# Tuning a minibinder against a DUF424 family protein

The target is a DUF424 family protein from a Nitrososphaerales archaeon.

Target sequence: MRCKILSKVHVIVLSKSRFCVKLITSGDIRMANICDADLLNKTISEGNLVIHISPDYFGEEVVDLDEALKIVEETPILNLAGNNIVSKVIEAKYASPRAVREIGCVKFLMVFKFTHTKAQVKKRRRSAKHKEH

Starting design: QENAKEQIAAFLKILLKQKSGIDASDTKSLEDLINFIISMDDDDDEDLIILKAIAKKILKEKDINFNFAFFDDEDEKYYDAFFYFFLNSLKQ

Predicted structure:
Amino acid sequence: MRCKILSKVHVIVLSKSRFCVKLITSGDIRMANICDADLLNKTISEGNLVIHISPDYFGEEVVDLDEALKIVEETPILNLAGNNIVSKVIEAKYASPRAVREIGCVKFLMVFKFTHTKAQVKKRRRSAKHKEH
Amino acid sequence: QENAKEQIAAFLKILLKQKSGIDASDTKSLEDLINFIISMDDDDDEDLIILKAIAKKILKEKDINFNFAFFDDEDEKYYDAFFYFFLNSLKQ
């Protein structure tokens, strides 16, 4: 079943609205679960897979886009649900489109920055050697 | 590299607590946590079987590469394994 184009237009208008965020801390490590606010408490299905966008997982704290993206930038571990938050994170280059998974016309994305930071450290060391030139 | 190991260990502790209710906060290193996970009884617990497989793969790798945001073809299976736990947290 194909996703409706009209739903895409409504998502764009509502993207100025809100996102739900739950922050989880374990020692020095922070994790954030973020979903589009209009997805909260909805049930999504595809075949035999049935999932629920639960406040227990995504929280009830509501933030705007600027704050959501700041949390995405500052948080090393992210679990994201929703076509709007996922699209904005991809547009901002925090994750590759290859990492996006779609279930029932809803996009999902995980971001784990410690692997990405490791690759960037190798490139920065080569750049520092170039500067000594 | 030490920061990456600490972040991976914290993530595995979160997953372990969420899926099995097991608190592994007293482990001191990623290696201790990996050995703890591998040693657990996993009879009929499909989530623990998958988590053990991830832990065994991490133990074999000299260079831990959890590039969940930017991965190549060989790392995609690890992303999908962690994504499985994300989805399971949302299942009815």

This 92-residue minibinder meets the target mainly through two helices and a loop. On helix 1, Phe11 rests against the target's Met31, Ile77 and Phe112. Helix 4 lays Tyr79, Phe83, Phe86 and Leu90 across a largely hydrophobic surface that includes the target's Tyr57, Phe108 and Met110. Nearby, the binder's Asp73, Glu76 and Asp80 form salt bridges with target arginines.

All structures and outcomes here come from computation, not experiment. Each candidate is made from, and compared with, the best design so far.

## 1. D63K

What happens when D63K reverses a charge in a binder loop?

Prediction: The change is tolerated, with no real gain. Neither aspartate nor lysine touches the target steadily, which may be why the charge matters little. The pose shifts, but the starting design stays.

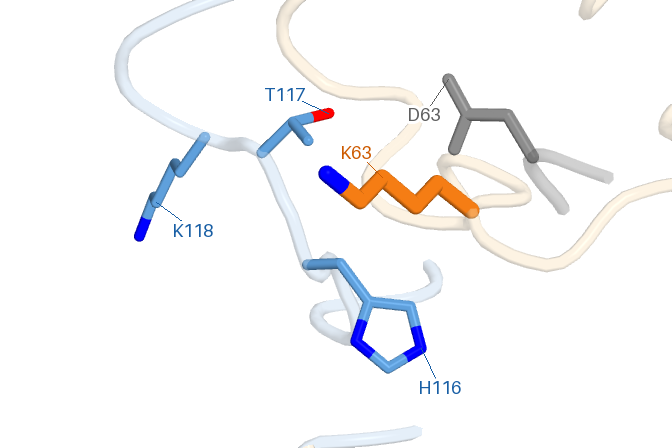
D63K near the target's His116, Thr117 and Lys118, with the old side chain gray, the new one orange and target residues blue. Throughout, dashed lines are the polar contacts of just the one model drawn; the text follows the consensus of the predictions, so the two can differ.

## 2. A69L and D80P

How does the binder fare with A69L in a loop and D80P in helix 4?

Prediction: The modelled interface deteriorates. Ala69 touched the target's Ala95 and shared a backbone hydrogen bond with Ser96, while Asp80 paired with the target's Arg101. Both replacements lose these contacts, and the pose shifts. Proline also tends to disrupt helices, but either change could be responsible.

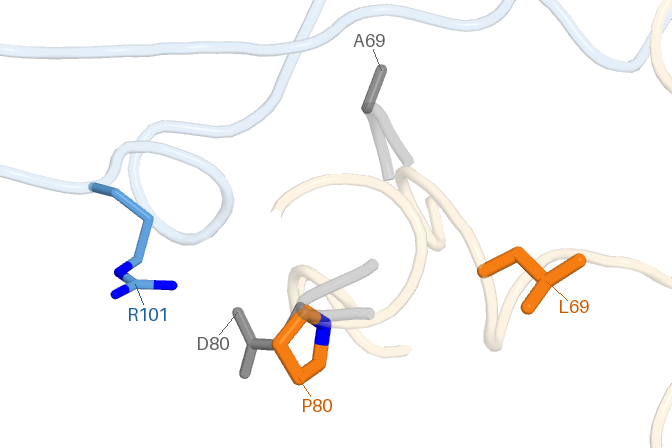
A69L and D80P with the target's Arg101, the old binder overlaid on the new pose.

## 3. S89N

What does S89N, a larger polar side chain in helix 4, do?

Prediction: The modelled interface holds about level. Asparagine lies against the target's Tyr57 just as serine did, and the change is not kept.

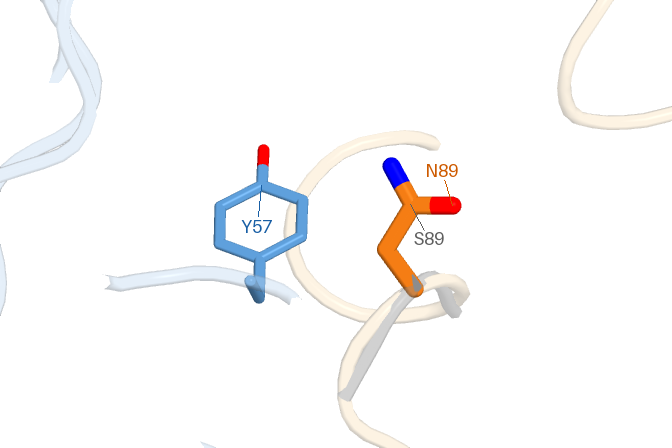
S89N beside the target's Tyr57.

## 4. L87R

What follows when L87R adds a positive charge to helix 4?

Prediction: This is severely damaging, and no reliable pose emerges. Leu87 rested on the target's Ile103, a nonpolar neighbor that probably cannot compensate a charge drawn out of water.

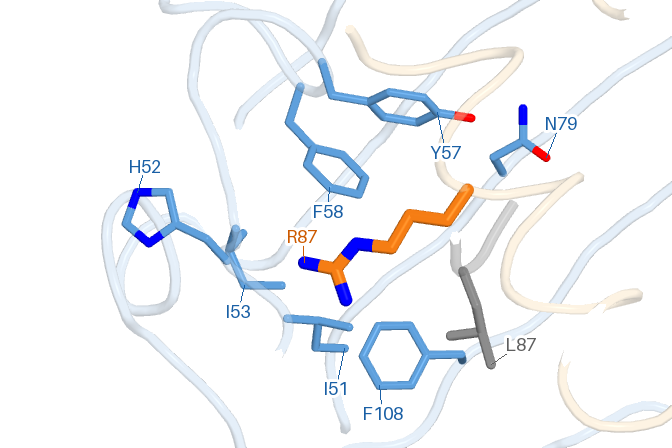
L87R overlaid on the earlier pose, near the target's Ile51, Tyr57, Phe58 and Phe108.

## 5. L15Q

How does L15Q, a polar side chain in helix 1, affect the design?

Prediction: The modelled interface improves. Leu15 had no lasting target contact, whereas glutamine hydrogen-bonds to the target's Tyr57, its amide a natural partner for a hydroxyl. The pose also shifts, bringing the binder's Asn3 and Ala4 onto the target's Phe114 while Ala69 lets go, so the new bond may be only part of the gain. This becomes the best design so far.

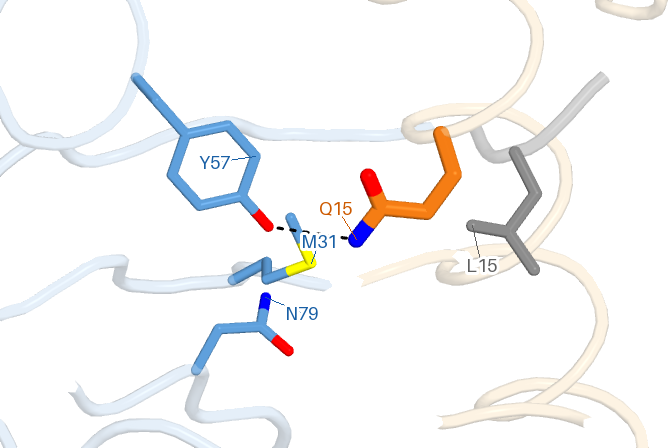
L15Q with the target's Met31, Tyr57 and Asn79.

## 6. F70Y

Does it matter if F70Y adds a hydroxyl to a loop ring?

Prediction: It makes little difference. In this pose neither ring stays in contact with the target, so the hydroxyl has no evident partner. Phenylalanine remains.

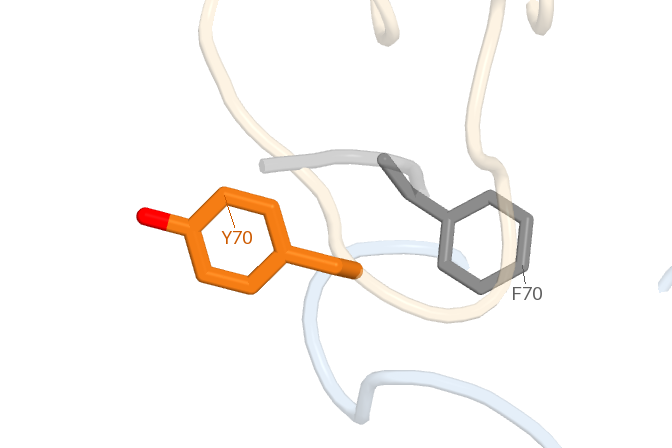
F70Y, the old binder overlaid on the new pose, with no target residue close enough to draw.

## 7. I14R and F82K

What if I14R and F82K put positive charges on helices 1 and 4?

Prediction: The modelled interface deteriorates sharply, and the binder sits differently. Ile14 nestled against the target's Ile24, Ser26 and Met31, contacts that arginine abandons. Phe82 only grazed the target's Met110; lysine hydrogen-bonds to the backbone of the target's Arg98 but sits near its positive charge. Lost packing and repulsion could both contribute.

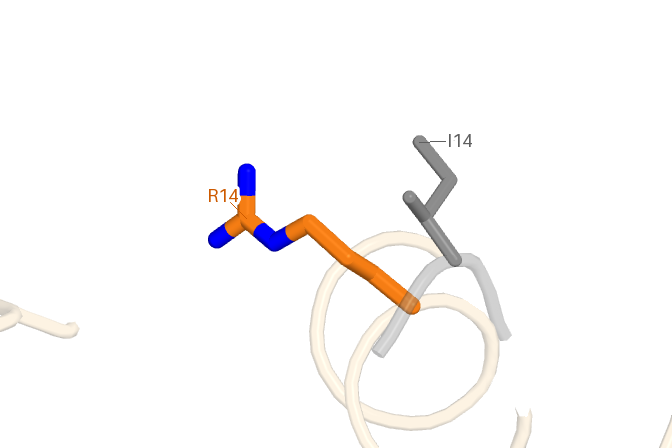
I14R, the old binder overlaid on the new pose, with no target residue within drawing range.

## 8. F86L

What comes of F86L, which swaps a ring in helix 4 for a smaller hydrophobic group?

Prediction: The damage is large, leaving no dependable pose. Phe86 spanned the target's Tyr57, Phe58, Asn79, Leu80, Phe108 and Met110. Leucine probably lacks the size and flat face to fill this site.

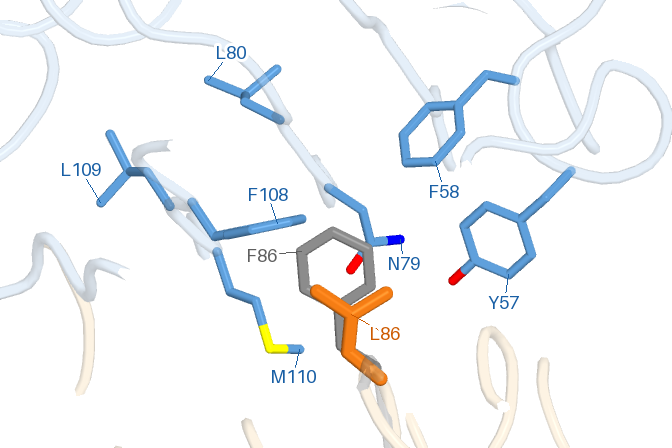
F86L among the target's Tyr57, Phe58, Asn79, Leu80, Phe108 and Met110.

## 9. F11A and L87E

How do F11A in helix 1 and L87E in helix 4 fare together?

Prediction: They are highly damaging, and the binder finds no convincing placement. Phe11 covered the target's Ile77, Met110 and Phe112, and Leu87 met its Leu49, Ile51 and Ile103. The changes cannot be separated, though the earlier arginine result fits the idea that position 87 needs to be nonpolar.

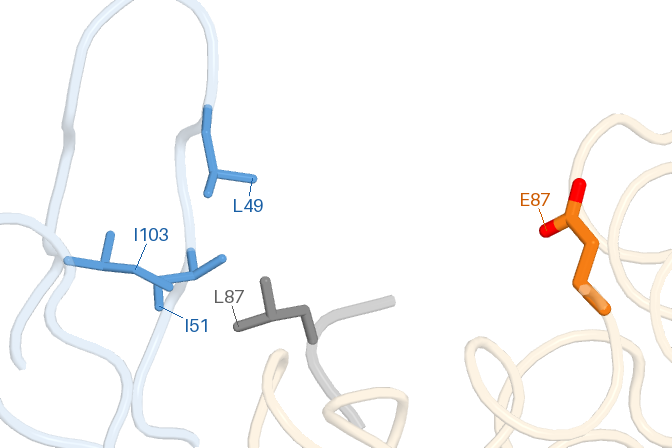
L87E overlaid on the earlier pose, with the target's Leu49, Ile51 and Ile103.

## 10. E76K and K77F

What happens with the neighboring changes E76K and K77F in helix 4?

Prediction: The modelled interface improves greatly. The contacts do not explain why. Glu76 formed salt bridges with the target's Arg98 and Arg101, whereas lysine puts a like charge near Arg101. Position 77 has no steady target contact before or after. Neither change can be credited alone, and both pass into the new best design so far.

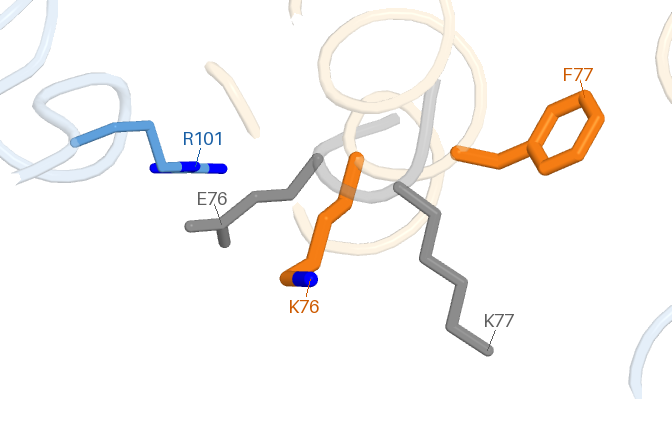
E76K and K77F with the target's Arg101, the old binder overlaid on the new pose.

## 11. A4K and F11A

How does helix 1 respond to A4K with F11A?

Prediction: The pair is strongly damaging, and the pose shifts. Lysine loses Ala4's contact with the target's Phe114. Where Phe11 reached the target's Ile77, Asn79, Met110 and Phe112, alanine touches only Phe112. The missing ring is a plausible cause, though lysine may contribute.

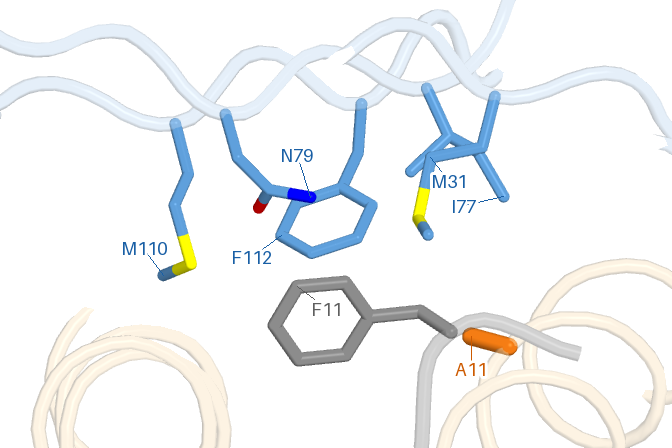
F11A with the target's Met31, Ile77, Asn79, Met110 and Phe112.

## 12. Q18K

What is the effect of Q18K, from amide to positive charge in helix 1?

Prediction: The modelled interface deteriorates markedly. Gln18 lay against the target's Tyr57, which lysine merely brushes, and the binder's Gln15 stops packing there too. The glutamines may hold this tyrosine cooperatively.

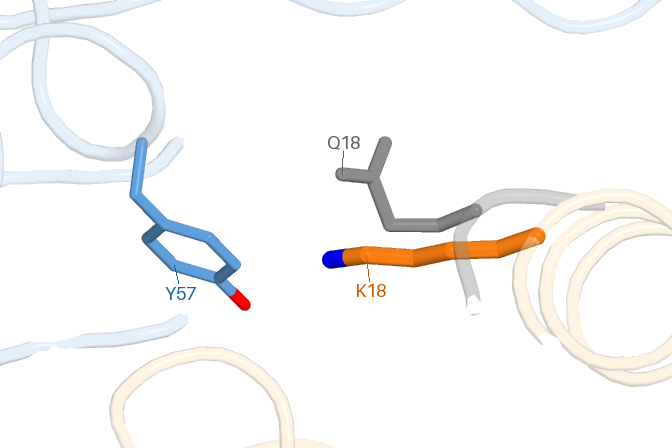
Q18K and the target's Tyr57, the old binder overlaid on the new pose.

## 13. F83Y

What does F83Y, an added hydroxyl in helix 4, bring?

Prediction: The change is damaging. Tyrosine keeps Phe83's contacts with the target's Arg101, Phe108 and Met110 but loses Ile103. The hydroxyl probably fits poorly beside that nonpolar residue.

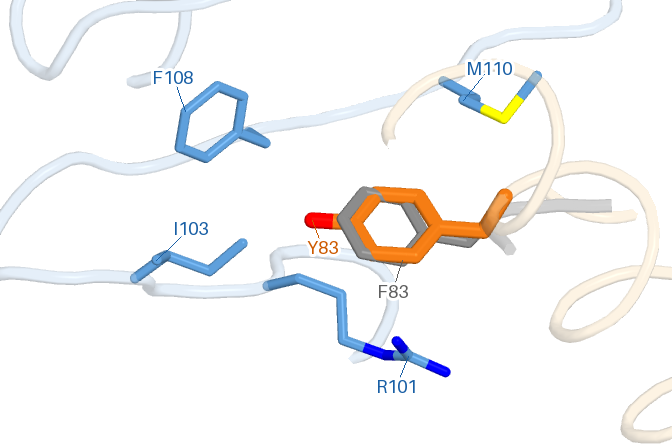
F83Y with the target's Arg101, Ile103, Phe108 and Met110.

## 14. S89N

How does S89N in helix 4 behave in the current design?

Prediction: This time the modelled interface deteriorates. Both side chains still touch the target's Tyr57, so the contacts offer no explanation. A change tolerated in one design need not be tolerated in its descendants.

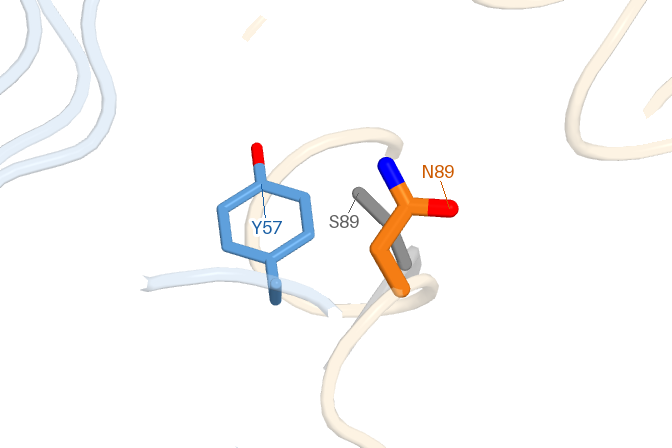
S89N next to the target's Tyr57.

## 15. F85L and S89N

What if F85L accompanies S89N in helix 4?

Prediction: The combination is damaging. Position 85 has no steady target contact with either side chain, and position 89 stays on the target's Tyr57, though the binder's Gln15 stops packing there. Since S89N alone was also a setback, F85L need not be the cause.

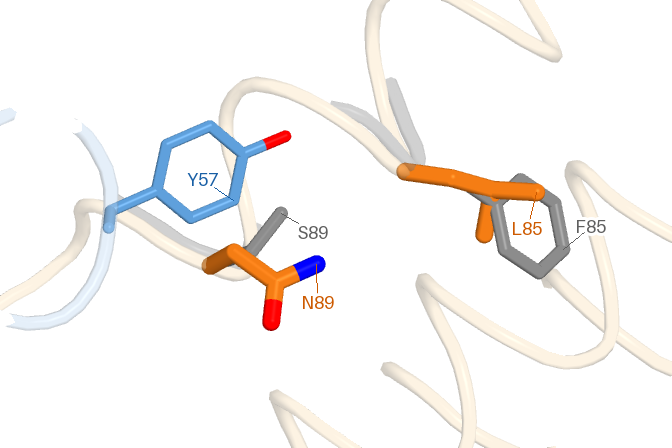
S89N and F85L with the target's Tyr57.

## 16. N65H and K91S

What comes of two loop changes, N65H and K91S?

Prediction: The modelled interface deteriorates. Position 65 makes no lasting target contact either way. Lys91 leaned on the target's Leu49, while the shorter serine only skims Val50 and Ile51. Lost reach may matter, but it was not tested alone.

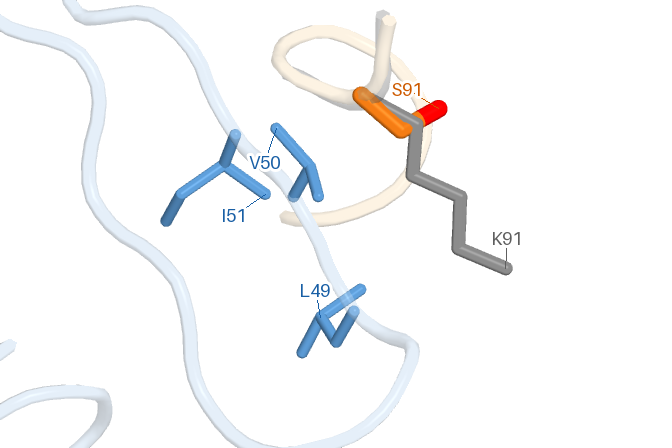
K91S with the target's Leu49, Val50 and Ile51.

## 17. F71Y

How does the loop take an extra hydroxyl from F71Y?

Prediction: It is very damaging. Phe71 rested on the target's Arg98 and Ala99, its backbone hydrogen-bonded to Arg98. Tyrosine still touches Arg98 and gains a hydrogen bond to the target's Arg101, but loses the backbone bond and Ala99. The new bond apparently does not repay those losses.

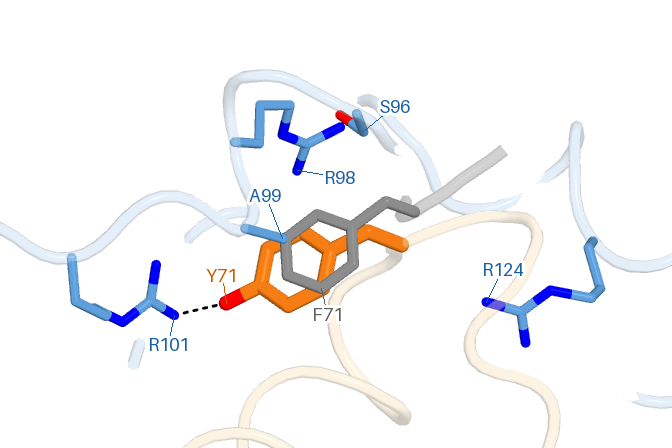
F71Y with the target's Ser96, Arg98, Ala99, Arg101 and Arg124.

## 18. F11L

What happens when F11L alone places leucine in helix 1?

Prediction: The modelled interface deteriorates steeply. Leucine retains the target's Phe112 but gives up Ile77, Asn79 and Met110, and the binder's Gln7, Ile8 and Ile14 also lose contacts. This single change suggests that position 11 needs the ring's reach, consistent with both alanine candidates.

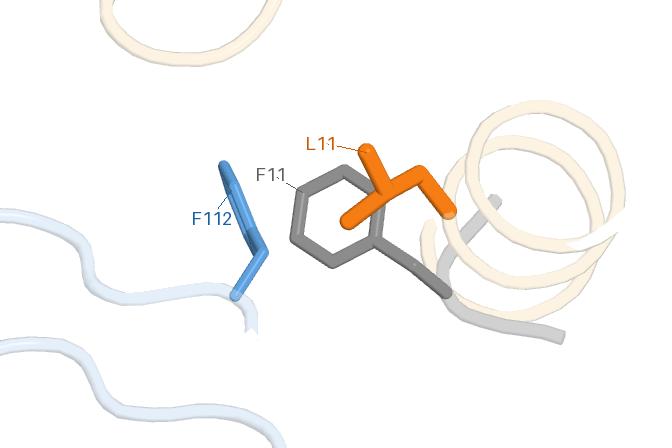
F11L and the target's Phe112, the old binder overlaid on the new pose.

## 19. A4K and I8F

What follows when A4K and I8F enlarge two side chains in helix 1?

Prediction: Together they are heavily damaging. Position 4 still touches the target's Phe114, and position 8 its Phe112 and Phe114, so the contacts reveal no cause. Crowding by either side chain is possible.

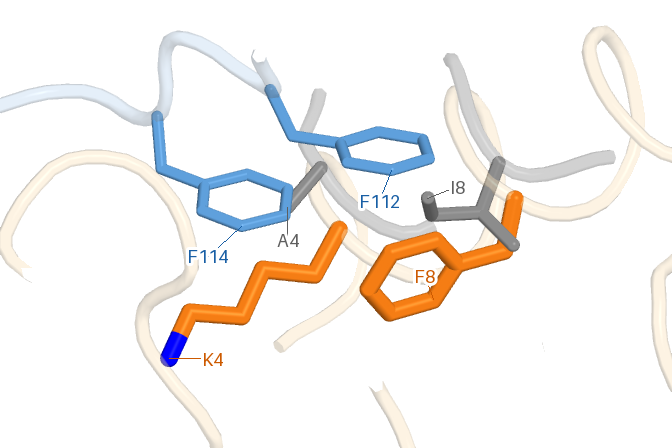
I8F and A4K with the target's Phe112 and Phe114.

## The resulting design

The best design overall is candidate 10, carrying L15Q, E76K and K77F. Its modelled interface is confident and far better than the starting one.

Final sequence: QENAKEQIAAFLKIQLKQKSGIDASDTKSLEDLINFIISMDDDDDEDLIILKAIAKKILKEKDINFNFAFFDDEDKFYYDAFFYFFLNSLKQ

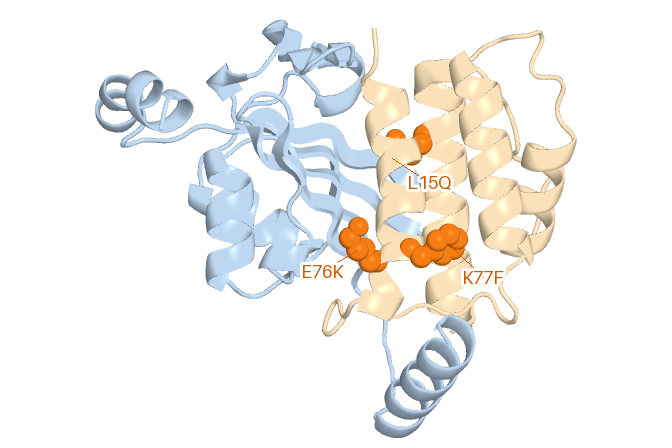
The final complex, with the target pale blue, the binder pale orange and side chains that differ from the start as orange spheres.

## What this target wants

The predictions favor large hydrophobic side chains at the center. Binder positions 11 and 86 do best as phenylalanine, covering the target surface around Phe112, Met110 and Phe108; leucine falls well short at both. Position 87 suits leucine, beside the target's Leu49, Ile51 and Ile103. Positions 71 and 83 prefer phenylalanine to tyrosine.

Around the target's Tyr57, the predictions favor glutamine at binder positions 15 and 18 and serine at 89. Lys76 and Phe77 are favored as a pair, for reasons unknown, so salt bridges alone are a poor guide.

Avoid shrinking the central rings, adding hydroxyls at 71 or 83, or placing charge at 18 or 87. On weaker evidence from paired changes, keep the binder's Ala4, Ile8, Ile14, Asp80 and Lys91 as they are.